Changes to a minibinder against the putative N-acetyltransferase YjcF

The target is the putative N-acetyltransferase YjcF: MKTVIATEQTQREDAYYVRKEVFVKEQEVPIEIEIDELEDKATHFVIYNDDKKPQAAARLRIIEGSKAKLERICVLKEARSFGLGHKLLEALETEAIANGAKEAVMHAQVQALPFYEKKGYKAVSEPFEEAGITHVKMTKTLSV

The starting binder is a 90-residue miniprotein: SRRYRRLRRRTFRLARRFRRRNRSRFSPKQVLQRFVLLILRATLRRRRRAAEEEEEEQEEIERDEADIMWEVAQYFHDNYGVDIGNYNAR

The two are predicted to dock like this:
Amino acid sequence: MKTVIATEQTQREDAYYVRKEVFVKEQEVPIEIEIDELEDKATHFVIYNDDKKPQAAARLRIIEGSKAKLERICVLKEARSFGLGHKLLEALETEAIANGAKEAVMHAQVQALPFYEKKGYKAVSEPFEEAGITHVKMTKTLSV
Amino acid sequence: SRRYRRLRRRTFRLARRFRRRNRSRFSPKQVLQRFVLLILRATLRRRRRAAEEEEEEQEEIERDEADIMWEVAQYFHDNYGVDIGNYNAR
């Protein structure tokens, strides 16, 4: 498994493929919501398996000067037993720190709360609904 | 610690009871999700009611609960095949 920042068009398309499989097809998020106008302002991440096939994706935006917004974190259903969420999160946090971020922020789907809490994230909102899916805002202080 | 072990025992007892009460209506995955929400709501209530001098103790409890809830998720995976690798965040 190899984690990359998508610097080539084909890598960017691989990130979109994973996100479409998970959010659009599996979770039925409308495509016009999933792919939005912020794509070119984000740093995109992809994890490839040994056969060079994309398995996981995420994007990162630096907002408000010092907050890292971690978004679109997902893993293909068939790849969800291989610790790829941990690898994605490490890469996202490392890049956020390298860009001066002091805090990470995300909207986690409720089934992921135990995972993110184990990684030091703290739930900071009441649950809220988006497209029939329950989310919670979570934050973590990033250390240097 | 004695606090961690006591909290873990109580949390697992609650999780098993919650599953027994709900397994006829919900899949193991749905049961885990509903239990996670139950614990989250309890945590938020405690934060709203905590006095300032209790804040440090509350934070320690929450860190322990985070470790314990991951163990609960592992328990559902190991015993009922629940997929705990769904890390979706938006």
């Amino acid at each position: 498994m190899k984690t990359v920042i998508a610097t080539e068009q084909t890598q960017r398309e691989d990130a979109y493929y994973v996100r479409k499989e998970v959010f659009v097809k599996e979770q039925e998020v409308p495509i016009e919501i999933e792919i939005d106008e912020l794509e070119d302002k984000a740093t995109h991440f992809v994890i490839y398996n040994d056969d060079k096939k994309p398995q996981a994706a995420a994007r990162l935006r630096i907002i408000e000067g010092s907050k890292a917004k971690l978004e679109r974190i997902c893993v293909l259903k068939e790849a969800r037993s291989f610790g790829l969420g941990h690898k994605l999160l490490e890469a996202l946090e490392t890049e956020a720190i390298a860009n001066g971020a002091k805090e990470a922020v995300m909207h986690a789907q409720v089934q992921a709360l135990p995972f993110y809490e184990k990684k030091g994230y703290k739930a900071v909102s009441e649950p809220f609904e988006e497209a029939g899916i329950t989310h919670v805002k979570m934050t973590k202080t990033l250390s240097v | 610690s004695r606090r961690y072990r006591r909290l873990r025992r109580r949390t697992f007892r609650l999780a098993r009871r919650f599953r027994r009460r709900n397994r006829s209506r919900f899949s193991p995955k749905q049961v885990l999700q509903r239990f996670v929400l139950l614990i989250l709501r309890a945590t938020l209530r405690r934060r709203r009611r905590a006095a300032e001098e209790e804040e440090e103790e509350q934070e320690e409890i929450e860190r322990d609960e985070a470790d314990i809830m991951w163990e609960v998720a592992q328990y559902f995976h190991d015993n009922y095949g629940v997929d705990i690798g769904n890390y979706n965040a938006r």

All structures and outcomes described here are predicted by a model, and none has been measured in an experiment.

The first mutant, R47→H in the binder's second helix, scores far below the starting design. Despite their like charges, the arginine lies against target K122, and it hydrogen bonds to the backbone of target A123. The shorter histidine keeps no steady contact, probably for lack of reach, and binder L40 and L44 also lose packing.

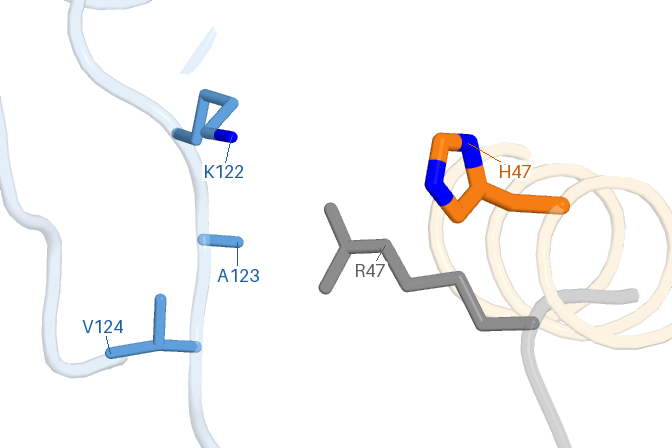
R47→H near target K122, A123 and V124, with the old side chain gray, the new one orange and target residues blue. The close-ups each come from a single predicted structure, whose polar contacts are dashed; the text goes by what most predictions agree on, which may be fewer bonds.

R90→P, at the tip of the binder's C-terminal tail, is predicted to impair binding severely. Arginine rests against target F23, R72 and H135, forms a salt bridge with E34 and pairs its backbone with H107. Proline finds other contacts but gives up the bridge and the pairing, plausibly because it has neither a charged side chain nor a backbone NH. Binder N88 and A89 lose backbone bonds too.

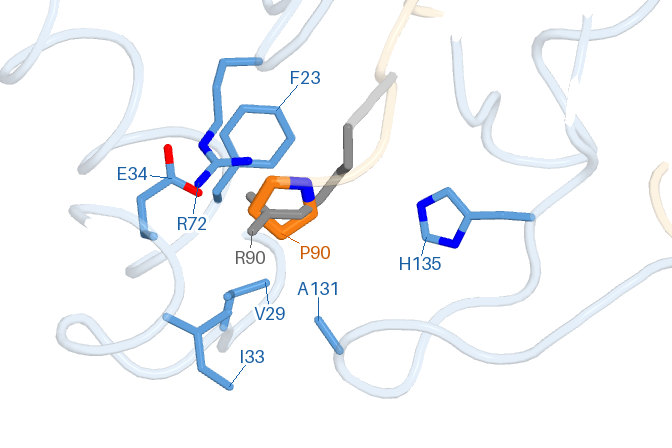
R90→P with target F23, V29, E34, R72, A131 and H135.

E59→D, in the third helix, scores below the starting design. Glutamate only grazes target K122, whereas aspartate forms a salt bridge with it. Elsewhere, binder Q33 gains contact with target V110 and binder L40 leaves target P127. These mixed shifts do not clearly explain the decline.

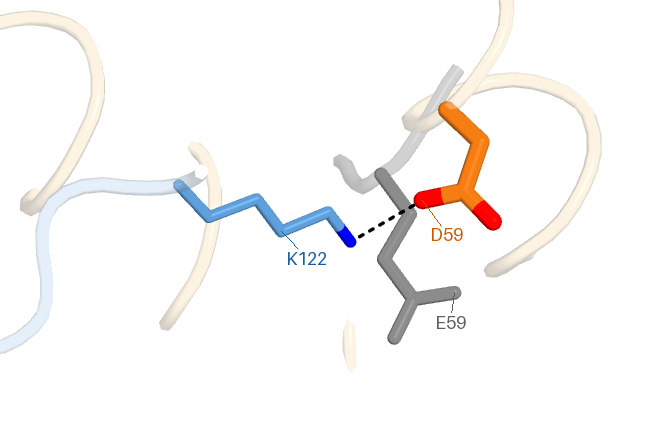
E59→D beside target K122.

G85→Y, in the binder's tail, is predicted to improve binding. Glycine hardly reaches target R80, while tyrosine lies against both R80 and S81. The ring probably helps by covering a target loop that glycine leaves bare. This mutant becomes the running best.

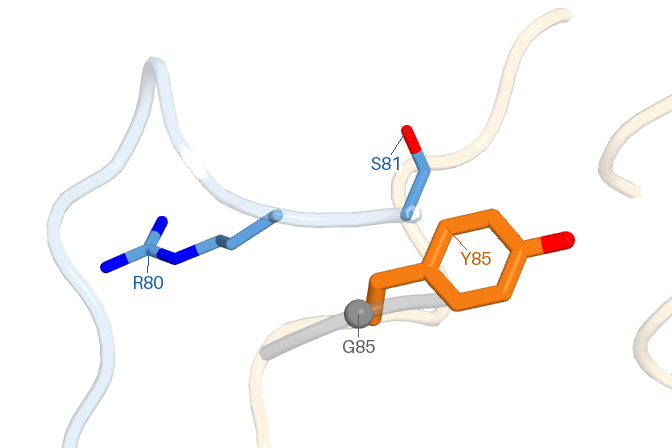
Binder G85→Y with target R80 and S81.

Next door, N86→Y is predicted to be harmless, but brings no gain and is not kept. Both side chains touch target R80 and Q111. Tyrosine exchanges a hydrogen bond to target Q111 for one to Q27, and binder D83 picks up a backbone bond to Q111, apparently an even trade.

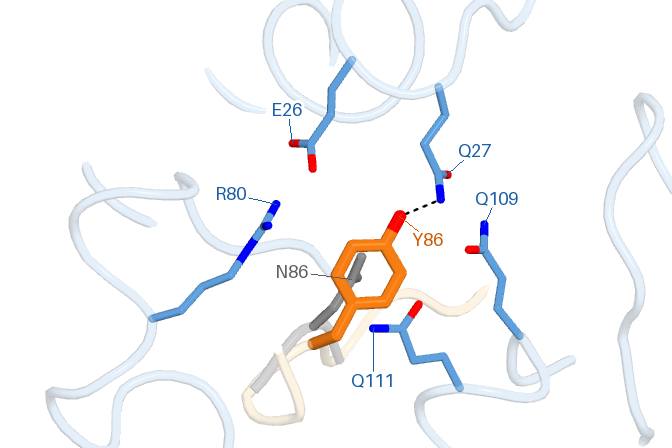
N86→Y with target Q27, R80 and Q111.

With R47→Y, the design is much less likely to bind, by the model. Tyrosine removes the like-charge pairing and hydrogen bonds to target K122, but loses the bond to the backbone of target A123. Histidine loses it as well, suggesting that this bond matters more than relieving the repulsion.

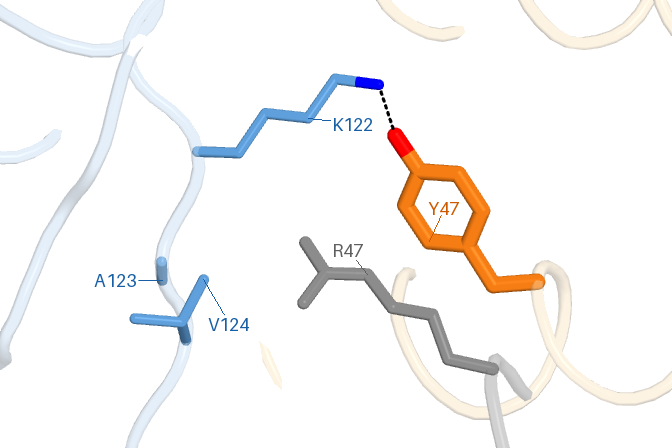
R47→Y beside target K122, A123 and V124.

A89→L, in the tail, scores far below the running best. Alanine nestles against target I73 and Y116 and pairs its backbone with the strand at R72 and I73. Leucine retains only backbone bonds to R72, and the distant salt bridge from binder R48 to target E126 breaks. The site seems too tight for a larger side chain.

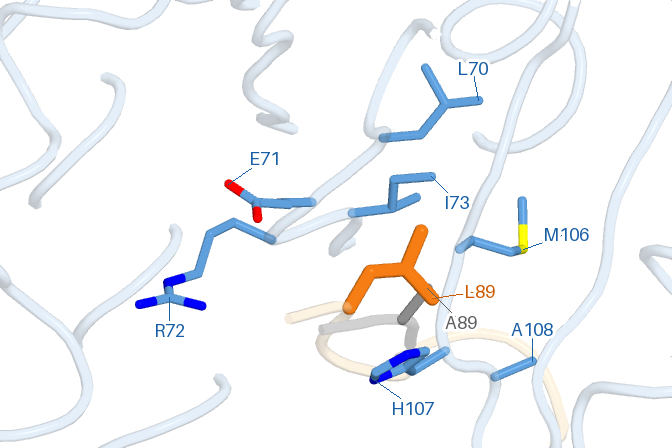
A89→L with target R72, I73, M106 and H107.

L40→E, in the second helix, is predicted to be very harmful. Leucine sits on the nonpolar target residues P127 and V136. Glutamate instead touches target L113 and comes near the negative E117, a setting that probably disfavors its charge. Binder R47 also loses its bond to target A123.

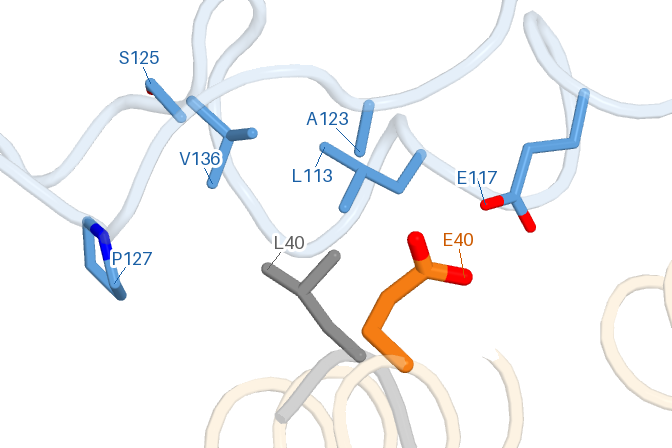
L40→E with target L113, E117, P127 and V136.

R90→Y scores above the running best. Tyrosine preserves the backbone pairing with target H107 and the packing against F23, R72 and H135, and extends to I33, E130 and A131. Hydrogen bonds to target E34 and to the backbone of I33 and E34 replace the salt bridge. Broader contact without a positive charge beside target R72 may explain the gain in this background. The change is carried forward with G85→Y.

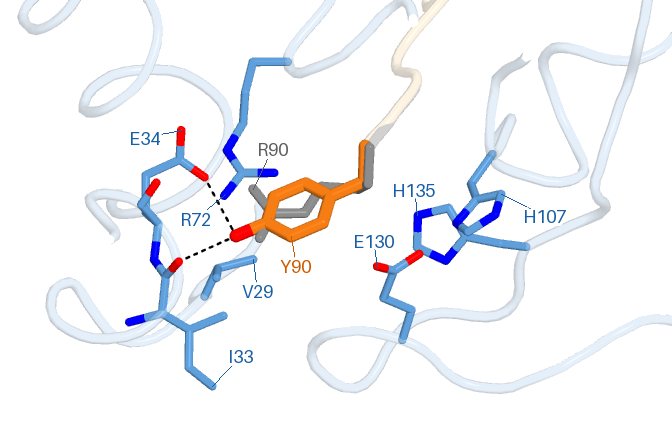
R90→Y with target I33, E34, R72, H107, E130 and H135.

L44→H, in the second helix, is predicted to impair binding. Leucine leans on target E126, whereas histidine moves to A123. Binder R47 loses its hold on target K122 and A123, and binder L40 leaves target V136, so the polar ring may be unsettling this whole face of the helix.

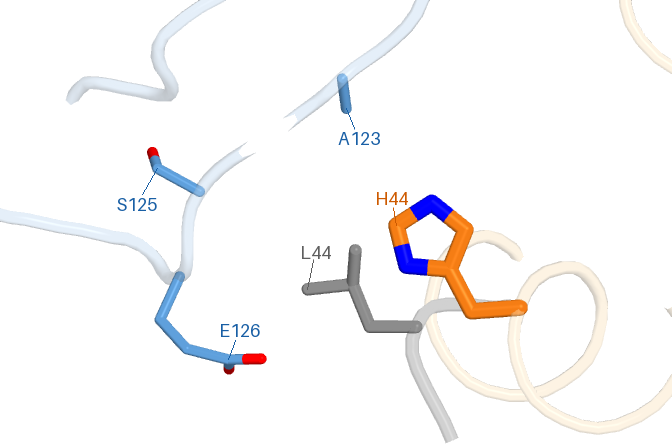
L44→H near target A123, S125 and E126.

A66→N, in the third helix, scores far below the running best. Alanine and asparagine both lie against target E117, so the contacts do not explain the drop. There may be little room here for a larger, polar group.

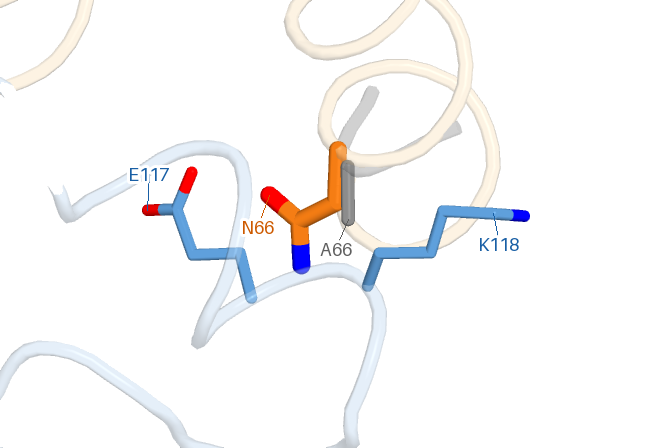
A66→N beside target E117 and K118.

Y87→F, in the tail, scores level with the running best and is not adopted. Phenylalanine loses contact with target G85 but keeps the packing against F115 and Y116 and the backbone bond to Y116. The hydroxyl appears dispensable.

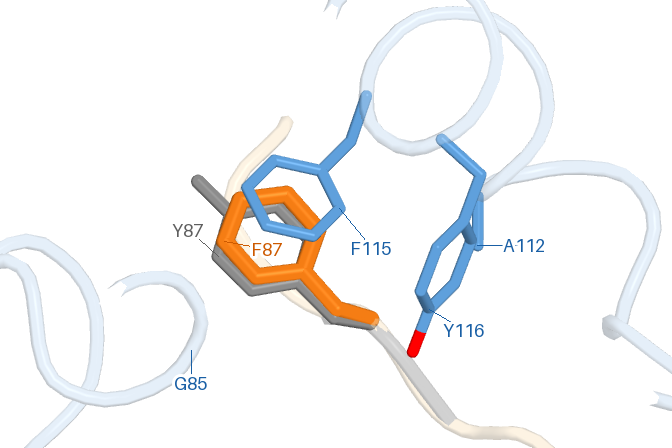
Y87→F with target G85, F115 and Y116.

A89→L, tried again now that binder Y90 is present, is once more predicted to be very harmful. Leucine leaves alanine's place by target I73 and Y116 for F23, V29 and R72. The backbone pairing with target I73 disappears, as do the bonds from binder N86 to target Q111 and from binder Y87 to target Y116. New packing seems a poor substitute for a well-seated tail.

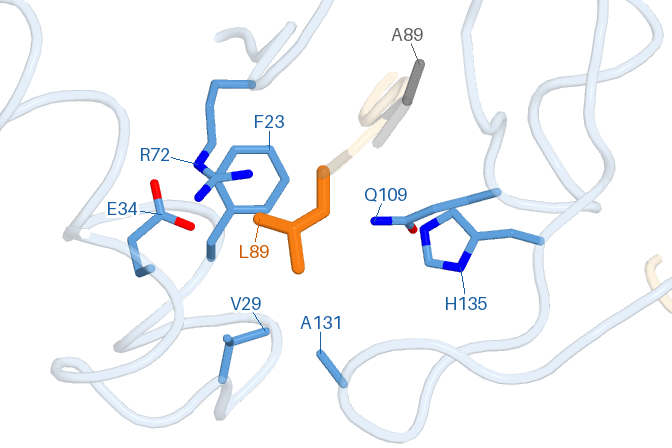
A89→L with target F23, V29 and R72, the old binder superimposed on the new pose.

A66→E makes the design far less likely to bind, by the model. Glutamate still touches target E117 but sets a like charge beside it, and a new salt bridge from binder E62 to target K122 does not compensate. Since neutral asparagine also fares badly, size or polarity is a likelier shared cause than charge alone.

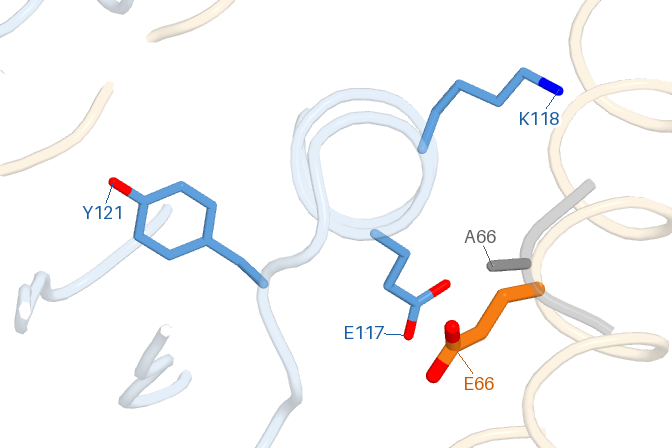
A66→E near target E117, K118 and Y121.

N86→D leaves predicted binding about the same, and asparagine stays. Aspartate keeps the contacts with target R80 and Q111 and the side-chain hydrogen bond to Q111, though not the backbone one. Together with the tyrosine result, this suggests a tolerant position.

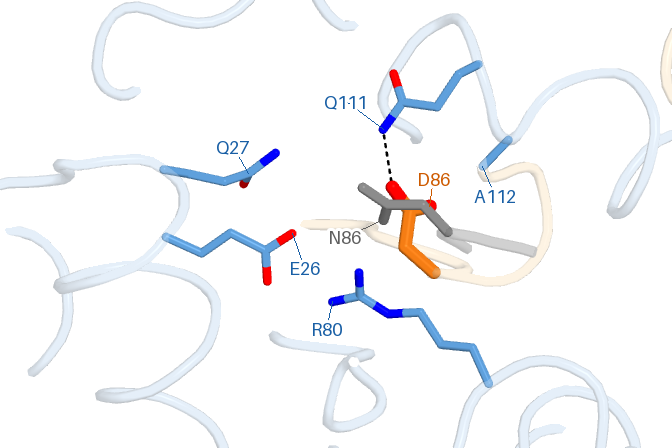
N86→D with target Q27, R80 and Q111.

Y87→W scores below the running best. Tryptophan keeps the backbone bond to target Y116 but trades packing against that residue for V75, and binder Y90 loses its bond to the backbone of target E34. The double ring may be too bulky where tyrosine and phenylalanine both fit.

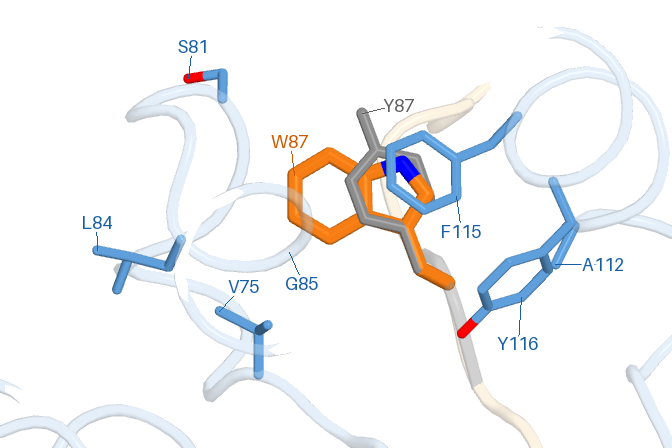
Y87→W with target V75, G85, F115 and Y116.

L32→Y, in the second helix, is predicted to be helpful. Leucine has no lasting contact with the target, while tyrosine lies against target Q111 and hydrogen bonds to its backbone. Binder M69 also settles onto target P114. The longer, hydroxyl-tipped side chain probably spans a gap that leucine cannot, and the change joins the running best.

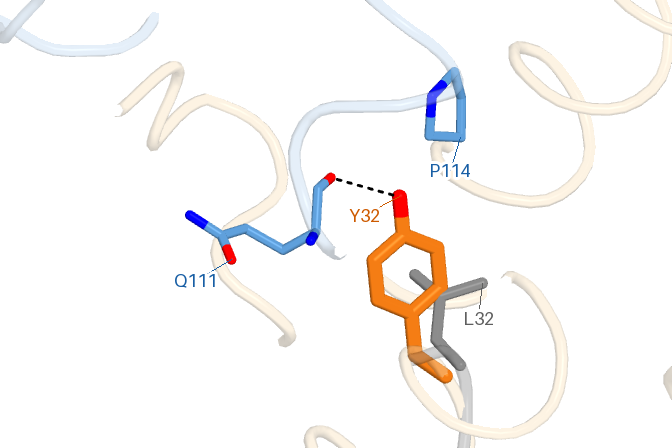
L32→Y beside target Q111 and P114.

Y90→R, which restores the original residue, is predicted to be harmless. Arginine covers less of the target but forms salt bridges with E34 and E130 and keeps the backbone pairing with H107. The added bridge to target E130 may be why it now matches tyrosine, whose earlier advantage appears to depend on context. Tyrosine is retained.

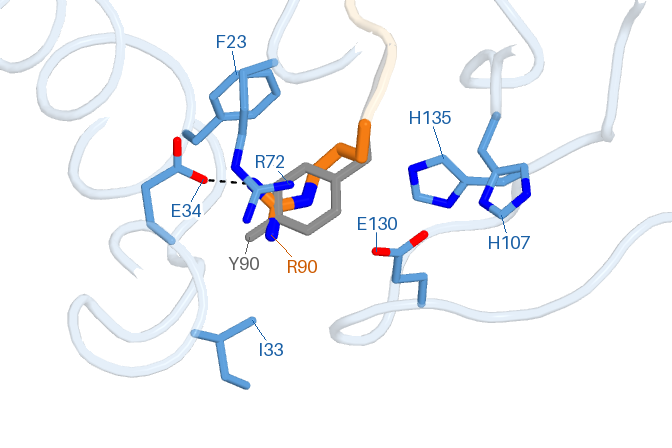
Y90→R with target F23, E34, R72, H107, E130 and H135.

The best design overall carries L32→Y + G85→Y + R90→Y. It scores far above the start, and its interface is predicted with confidence. Its sequence is: SRRYRRLRRRTFRLARRFRRRNRSRFSPKQVYQRFVLLILRATLRRRRRAAEEEEEEQEEIERDEADIMWEVAQYFHDNYGVDIYNYNAY

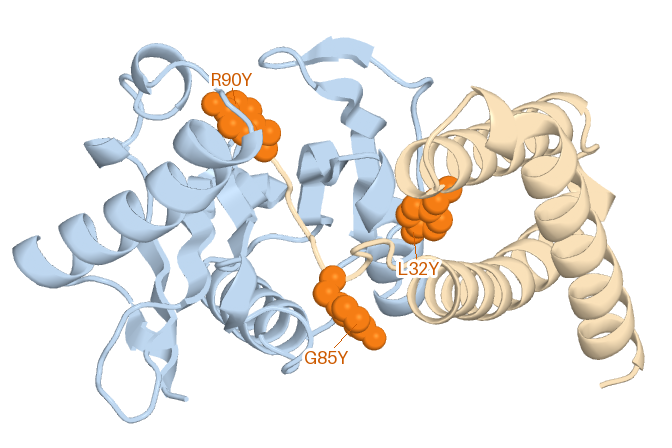
The final complex, with the target pale blue, the binder pale orange and side chains that differ from the start as orange spheres.

Against YjcF, the predictions favor a binder whose tail pairs its backbone with the target's strands at R72, I73, H107 and Q109. In that tail, position 89 does best with a small alanine, 87 with a single aromatic ring, and 90 with tyrosine or arginine reaching target E34. Position 86 accepts asparagine, aspartate or tyrosine. Tyrosines at binder positions 85 and 32 add contact where there is little or none, with target R80 and S81 and with target Q111 respectively.

On the binder's helices, the predictions favor leucines at 40 and 44, an arginine at 47 that reaches the backbone of target A123, alanine at 66 against target E117, and glutamate over aspartate at 59. Binder V36, L37 and W70 cover nonpolar surface, and R48, D67 and D83 form salt bridges, though no mutant tests them. The changes to avoid, by the model, are added bulk at 66, 87 or 89, proline at 90, a negative charge at 40, histidine at 44, and an aromatic ring in place of R47.